Scientist: The target is a DUF7344 domain-containing protein from Halomarina: MGTDEVLATNSREATIDETLRVLADHERRYVCYYLHREGSMDVDTLARWVAATKAGSHPSADDLTATGVALRHVHLPTLADTGIVEYDREEGVARLAEDAPFVRELLAVTGVELE

The starting binder has 63 residues: FEEEFLSLLREFSEAPDERAEKIKRKLLELLRRRFGGNPERFERAAKIATWALEAIRRRRRRR

The predicted pose of the binder on its target:
């Protein structure tokens, strides 16, 4: 069957279109930024950092809860499905995928606010 | 596409303000060429480009 060849073709072509779609959400951009900077992070810490960045200060408990839910149920699964992030749900750990050079370079040119 | 898109962003980050508008137009033209036949794909790409340009601009101004 041509499954491997089709998947590779789909993955490359889908990477650009899906990458732009996925990164249209600013919370997902913050997730990618922190994973790019730190390499690997537990999801609870990541949620705290994302919530704090959005708030510009200490996030409320409600903000932390909402961010954590969004990360686990929407953002990290979406990023993993598109090959941008590797997300281990059982361990609660995420990392930026090694094979995501476009995202890594995009983050380098744009994501220096926290520098 | 990826290389050209990133190259324009890097050029924008290094360019003086006078060239910034020209680079932005080049970026939008690239997006029209690649996604112009599909409004949803174009809008999505344009959102990312706009965000990236503003993030770069904010970084340059925070000094």
């Amino acid at each position: 069957m041509g499954t491997d060849e089709v998947l590779a073709t789909n993955s490359r072509e889908a990477t650009i279109d899906e990458t732009l779609r996925v990164l249209a959400d600013h919370e997902r951009r913050y997730v990618c930024y922190y994973l790019h900077r730190e390499g690997s992070m537990d999801v609870d810490t990541l949620a705290r950092w994302v919530a704090a960045t959005k708030a510009g200060s200490h996030p409320s408990a409600d903000d932390l809860t909402a961010t954590g839910v969004a990360l686990r149920h929407v953002h990290l699964p979406t990023l993993a499905d598109t090959g941008i992030v590797e997300y281990d749900r059982e361990e609660g750990v995420a990392r930026l995928a090694e094979d995501a050079p476009f995202v890594r370079e995009l983050l380098a040119v744009t994501g220096v606010e926290l520098e | 596409f990826e290389e050209e898109f990133l190259s324009l962003l890097r050029e924008f980050s290094e360019a003086p303000d006078e060239r910034a508008e020209k680079i932005k137009r080049k970026l939008l033209e690239l997006l029209r060429r690649r996604f112009g036949g599909n409004p949803e794909r174009f809008e999505r790409a344009a959102k990312i480009a706009t965000w990236a340009l503003e993030a770069i601009r904010r970084r340059r101004r925070r000094r």

Where does it sit?

Colleague: Its three helices cover a hydrophobic patch formed by target Ile16, Leu20, Leu23, Phe102, Leu106 and Val109, bordered by charged Asp17 and Glu105. The structures and binding effects are all computed estimates, which experiments would have to confirm.

Scientist: Take the mutant with F35I, R41H, I48M and R59K. Binder Phe35 touches target Leu20, Arg41 pairs with Asp17, Ile48 contacts Leu20, Leu23 and Ala24, and Arg59 hydrogen-bonds to Val109's backbone.

Colleague: Predicted affinity falls sharply, and no reliable pose emerges. Disturbing several contacts together may be too much.

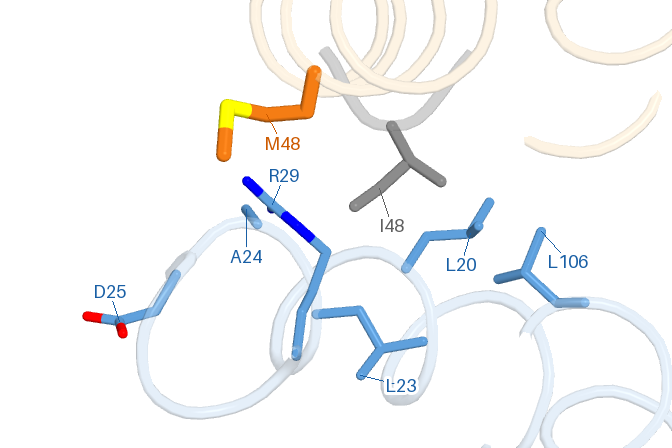
I48M on the earlier pose near target Leu20, Leu23 and Ala24, with old side chain gray, new orange and target residues blue. These views use one predicted model apiece and draw its polar contacts as dashes; the text follows the consensus of the predictions, so the two can differ.

Scientist: And S13R with R44N? Binder Ser13 grazes target Val109, and Arg44 rests against Arg21.

Colleague: Predicted affinity rises, making this the running best. Arg13 packs against target Val109, and Asn44 touches Arg21 and Ala24. Binder Arg34 gains a salt bridge to Asp17, though Lys47 slips from Ala24. Removing a positive charge beside target Arg21 may relieve repulsion.

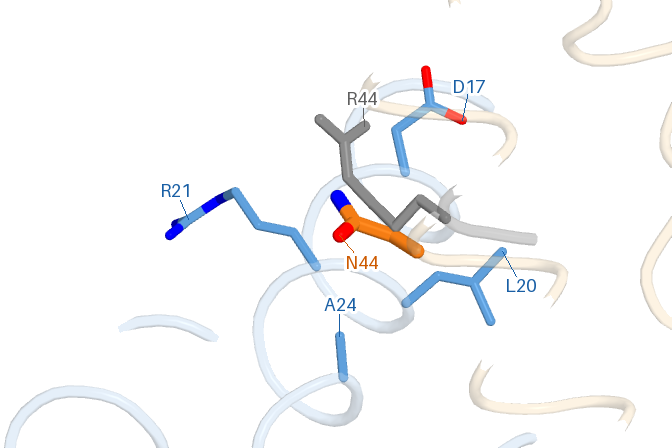
R44N beside target Arg21 and Ala24.

Scientist: What about K47I and A52Y? Binder Lys47 now just brushes target Ala24, as Ala52 does Leu106 and Thr110.

Colleague: That is a much poorer predicted binder. Both new side chains pack against those partners, but binder Trp51 loses Leu106 and Thr110, and Leu9 loses Val109. The tyrosine ring may displace existing packing.

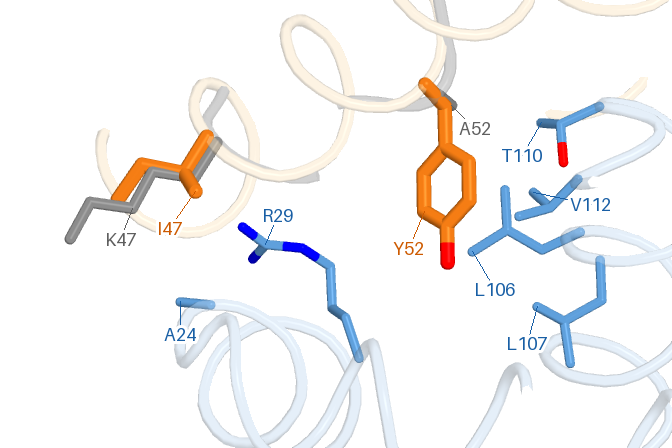
A52Y and K47I near target Ala24, Leu106 and Thr110.

Scientist: F5Y, A45I and A52S? Binder Phe5 lies against target Phe102, Ala45 skims Leu20, and Ala52 skims Leu106 and Thr110.

Colleague: The predicted effect is strongly negative, with no dependable placement. Hydroxyls may suit these greasy surroundings poorly, or isoleucine may crowd them.

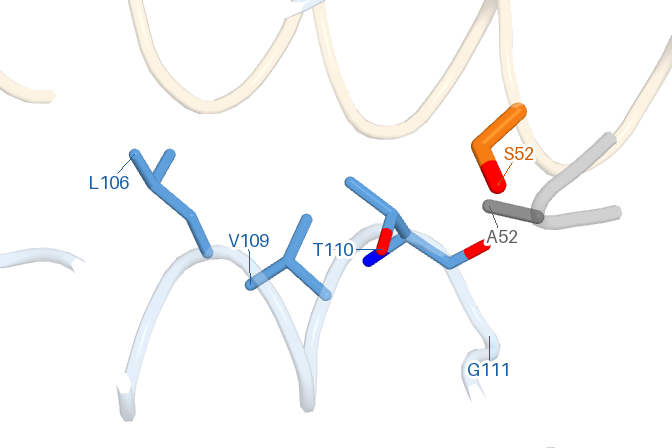
A52S near target Leu106 and Thr110.

Scientist: Consider E2R, R34K, R41P and A55G. Binder Glu2 touches target Ile16 and Phe102, Arg34 pairs with Glu13 and Asp17, Arg41 with Asp17, and Ala55 meets Thr110.

Colleague: Predicted affinity falls. Arg2 gains a salt bridge to target Glu13 and a hydrogen bond to Ala14's backbone, but positions 34 and 41 lose their bridges, and Gly55 hardly reaches Thr110. Those losses probably outweigh the gains.

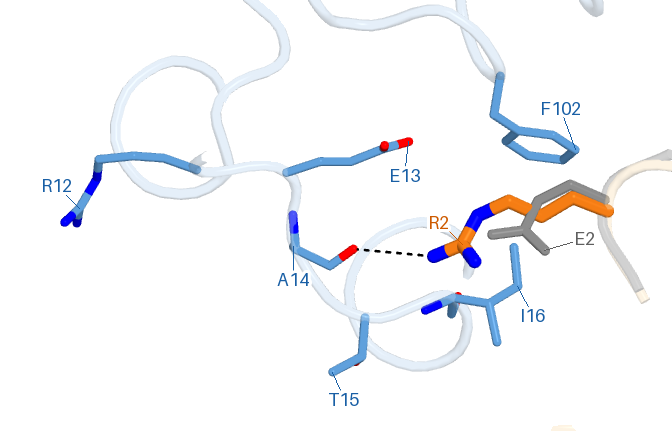
E2R near target Glu13, Ala14, Ile16 and Phe102.

Scientist: What of E2I, A45M, I48D and W51Y? Binder Glu2 contacts target Ile16 and Phe102, Ala45 grazes Leu20, Ile48 covers Leu20 and Leu23, and Trp51 spans Arg29, Leu106 and Thr110.

Colleague: These are expected to reduce affinity greatly, and the pose becomes uncertain. Burying aspartate against leucines is a plausible cost, though it isn't tested alone.

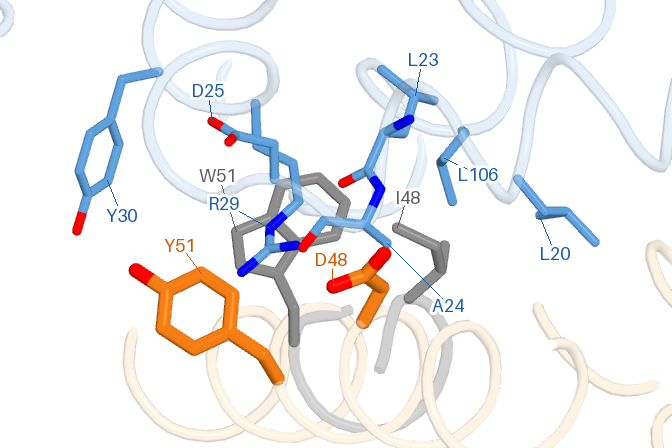
I48D and W51Y on the earlier pose, near target Leu20, Leu23 and Arg29.

Scientist: E2Q and L9Y? Binder Glu2 sits against target Ile16 and Phe102, and Leu9 against Val109.

Colleague: Predicted affinity falls steeply, without a trustworthy pose. Tyrosine may fit poorly where leucine meets the target's valine.

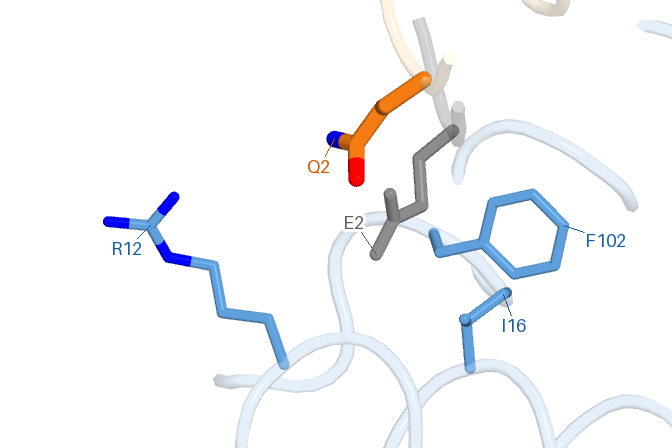
E2Q on the earlier pose, near target Ile16 and Phe102.

Scientist: How about F1H, R13N and R34N? Binder Phe1 touches target Ile16, Arg13 touches Val109, and Arg34 bridges Glu13 and Asp17.

Colleague: The mutant is a poorer predicted binder. His1 only grazes target Ile16, and neither asparagine holds a contact, probably for lack of reach and charge. New contacts from binder Phe35 and Arg59 apparently don't compensate.

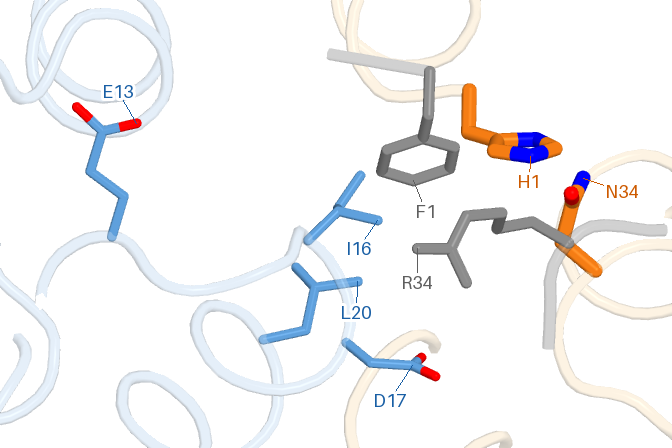
R34N and F1H near target Glu13, Ile16 and Asp17.

Scientist: R13S, R41P, N44E and I56L? Binder Arg13 meets target Val109, Arg41 pairs with Asp17, Asn44 touches Arg21 and Ala24, and Ile56 touches Thr110.

Colleague: The predicted effect is negative. Glu44 keeps its neighbours and Leu56 shifts to target Val109, but Ser13 and Pro41 disengage. Binder Leu9 and Arg10 also lose Val109, so weaker packing and the missing salt bridge may both matter.

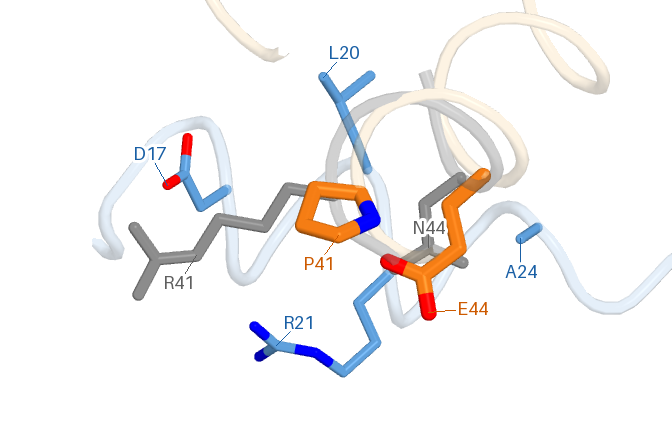
N44E and R41P near target Asp17, Arg21 and Ala24.

Scientist: And A52D with R59Y? Binder Ala52 lightly touches target Leu106 and Thr110, while Arg59 lies on Gly111.

Colleague: Predicted affinity falls a long way, leaving no credible pose. Aspartate beside target Leu106 might shed water without finding a partner.

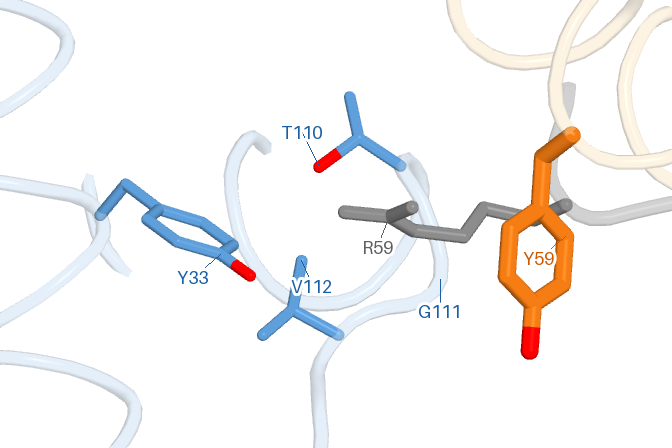
R59Y on the earlier pose, near target Thr110 and Gly111.

Scientist: Take E2L, A45V, A52L and I56Q. Binder Glu2 contacts target Ile16 and Phe102, Ala45 brushes Leu20, Ala52 brushes Leu106 and Thr110, and Ile56 meets Thr110.

Colleague: This is a far poorer predicted binder, with no settled placement. Every mutant enlarging Ala45 has fared badly, hinting at limited room, but each carries other substitutions.

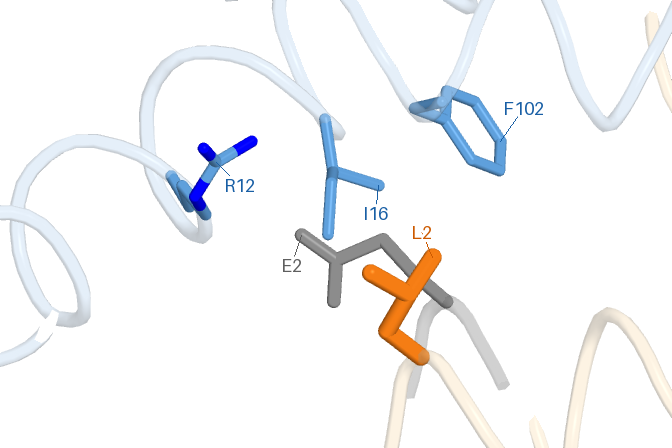
E2L near target Ile16 and Phe102.

Scientist: R10E and R34M? Binder Arg10 pairs with target Glu105 and touches Val109, and Arg34 pairs with Glu13 and Asp17.

Colleague: They are expected to reduce affinity. Glu10 still touches target Val109, but both positions lose their salt bridges. These acidic edges seem to prefer positive partners.

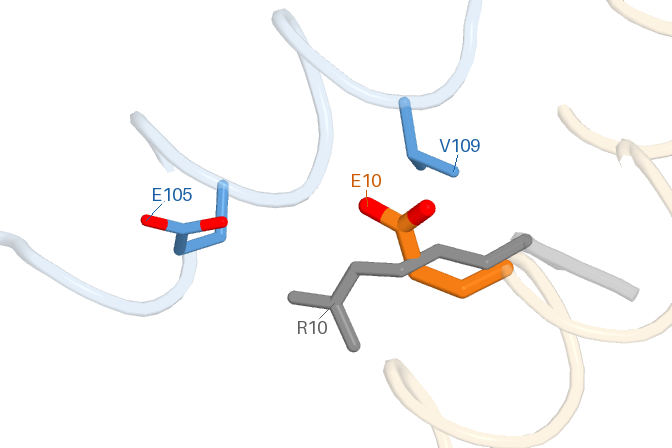
R10E near target Glu105 and Val109.

Scientist: What about E2P, L8I, I48V and R61A? Binder Glu2 touches target Ile16 and Phe102, and Ile48 touches Leu20 and Leu23. Leu8 and Arg61 have no lasting partners.

Colleague: The predicted effect is positive, and this becomes the running best. Pro2 and Val48 keep the same partners, Ile8 and Ala61 stay unengaged, and binder Lys47 regains target Ala24. The contacts explain little, though proline may suit the helix's start and valine may fit more comfortably.

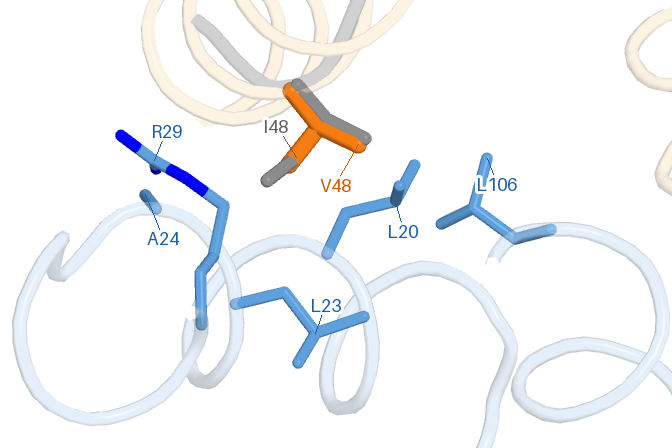
I48V near target Leu20 and Leu23.

Scientist: L6I, R34F, F35I and N44L? Binder Leu6 contacts target Phe102, Glu105 and Leu106, Arg34 pairs with Asp17, Phe35 covers Leu20, and Asn44 meets Arg21 and Ala24.

Colleague: Predicted affinity falls substantially. Ile6 and Leu44 keep their partners, but Phe34 cannot form the salt bridge and Ile35 leaves target Leu20. Those losses likely outweigh fresh packing by binder Ala45 and Val48.

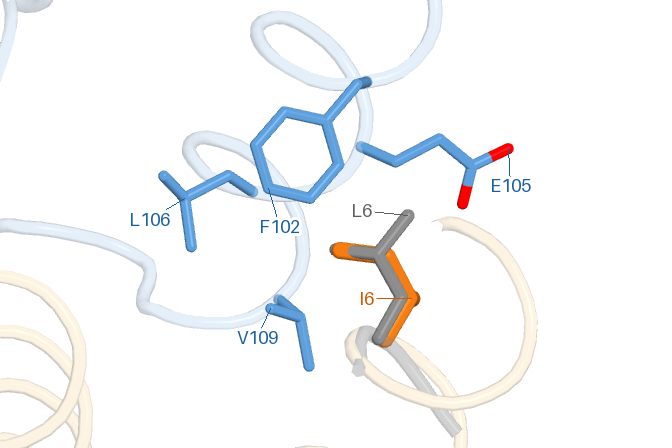
L6I near target Phe102, Glu105 and Leu106, with the old binder laid onto the new pose.

Scientist: K47T and R59L? Binder Lys47 rests on target Ala24, and Arg59 on Gly111.

Colleague: These are expected to enhance affinity, giving a new running best. Both contacts persist, and binder Arg13 gains hydrogen bonds to the backbone of target Ala108 and Val109. The shorter side chains may let the binder settle better.

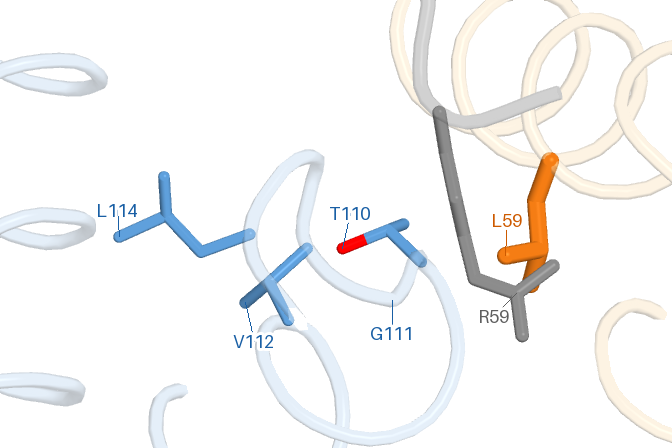
R59L near target Thr110 and Gly111.

Scientist: How about S7D, A52R and R63Q? Binder Ala52 grazes target Leu106 and Thr110, while Ser7 and Arg63 touch nothing consistently.

Colleague: This is a better predicted binder and takes over as the running best. Arg52 packs against target Leu106 and hydrogen-bonds to its backbone and to Thr110. Binder Phe5 and Val48 also reach Leu106, although Arg13 loses its bond to Ala108. Arginine's flexible stem and hydrogen-bonding tip probably suit this spot. Asp7 and Gln63 make no steady contact, but could contribute indirectly.

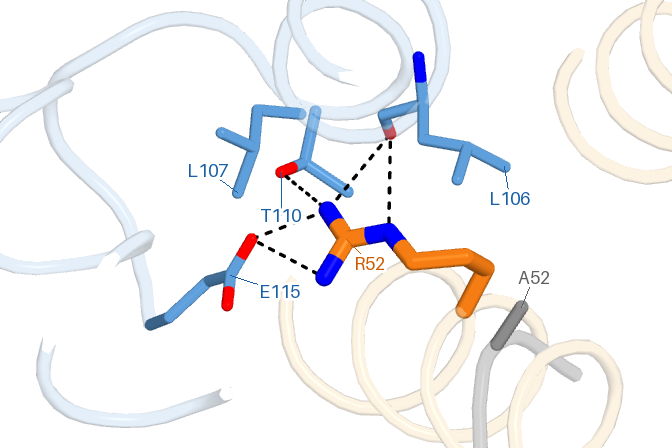
A52R near target Leu106 and Thr110.

Scientist: L9E and A55I? Binder Leu9 contacts target Val109, and Ala55 skims Thr110 and Glu115.

Colleague: The predicted effect is severely negative, with no reliable pose. Glutamate may spoil the hydrophobic contact with Val109, or isoleucine may crowd its neighbours.

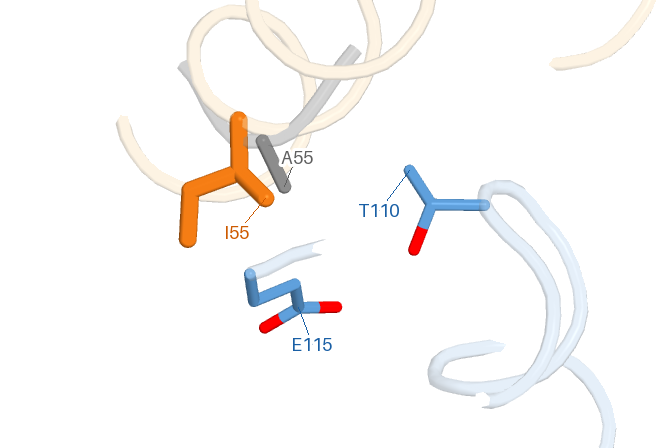
A55I on the earlier pose, near target Thr110 and Glu115.

Scientist: R34H, T47I, R52H and L59Y? Binder Arg34 pairs with target Glu13, Thr47 touches Ala24, Arg52 bonds to Leu106 and Thr110, and Leu59 touches Thr110.

Colleague: Predicted affinity falls heavily. Ile47 keeps target Ala24 and Tyr59 meets Gly111, but His34 disengages and His52 packs without hydrogen bonds. Binder Phe5 and Val48 also lose Leu106. Histidine probably lacks arginine's reach.

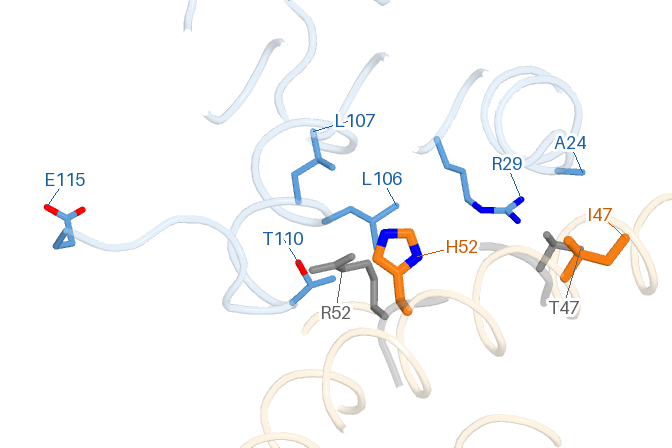
R52H and T47I near target Ala24, Leu106 and Thr110.

Scientist: And L9H with R62K? Binder Leu9 lies against target Val109, and Arg62 hydrogen-bonds to Leu114's backbone.

Colleague: They are expected to reduce affinity markedly, and the placement is unresolved. All three replacements of Leu9 coincide with losing the pose, suggesting that leucine matters, though none is tested alone.

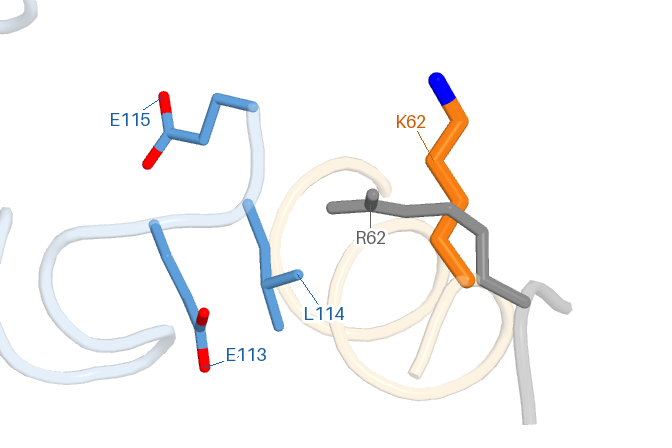
R62K on the earlier pose, near target Leu114 and Glu115.

Scientist: Which design comes out best overall?

Colleague: The one carrying E2P, S7D, L8I, S13R, R44N, K47T, I48V, A52R, R59L, R61A and R63Q. It is a far better predicted binder than the start, with a confidently modelled interface: FPEEFLDILREFREAPDERAEKIKRKLLELLRRRFGGNPERFENAATVATWRLEAIRRLRARQ

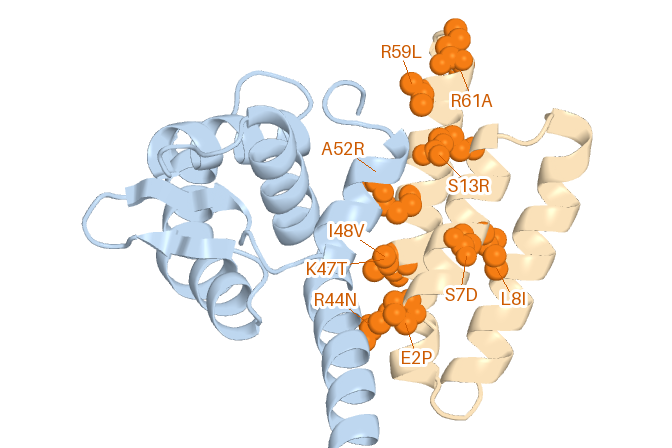
The final complex, with target pale blue, binder pale orange and substituted side chains as orange spheres.

Scientist: So what does this target want?

Colleague: The predictions favor hydrophobic cover, with binder Phe1, Pro2, Phe5, Leu6 and Leu9 over target Ile16, Phe102, Leu106 and Val109, Phe35 and Val48 over Leu20, and Trp51 against Arg29 and Leu107. Around that, they favor arginines at binder positions 10, 34 and 41 for the target's acidic residues, and at 13, 52 and 62 for backbone hydrogen bonds. Compact, neutral Asn44 and Thr47 suit the edge near target Arg21 and Ala24, as Leu59 does near Thr110.

Because the substitutions come in groups, the cautions are inferences. The predictions favor avoiding acids in the hydrophobic patch, larger residues at binder position 45, rings at 9, 52 or 59, and the loss of the bordering salt bridges.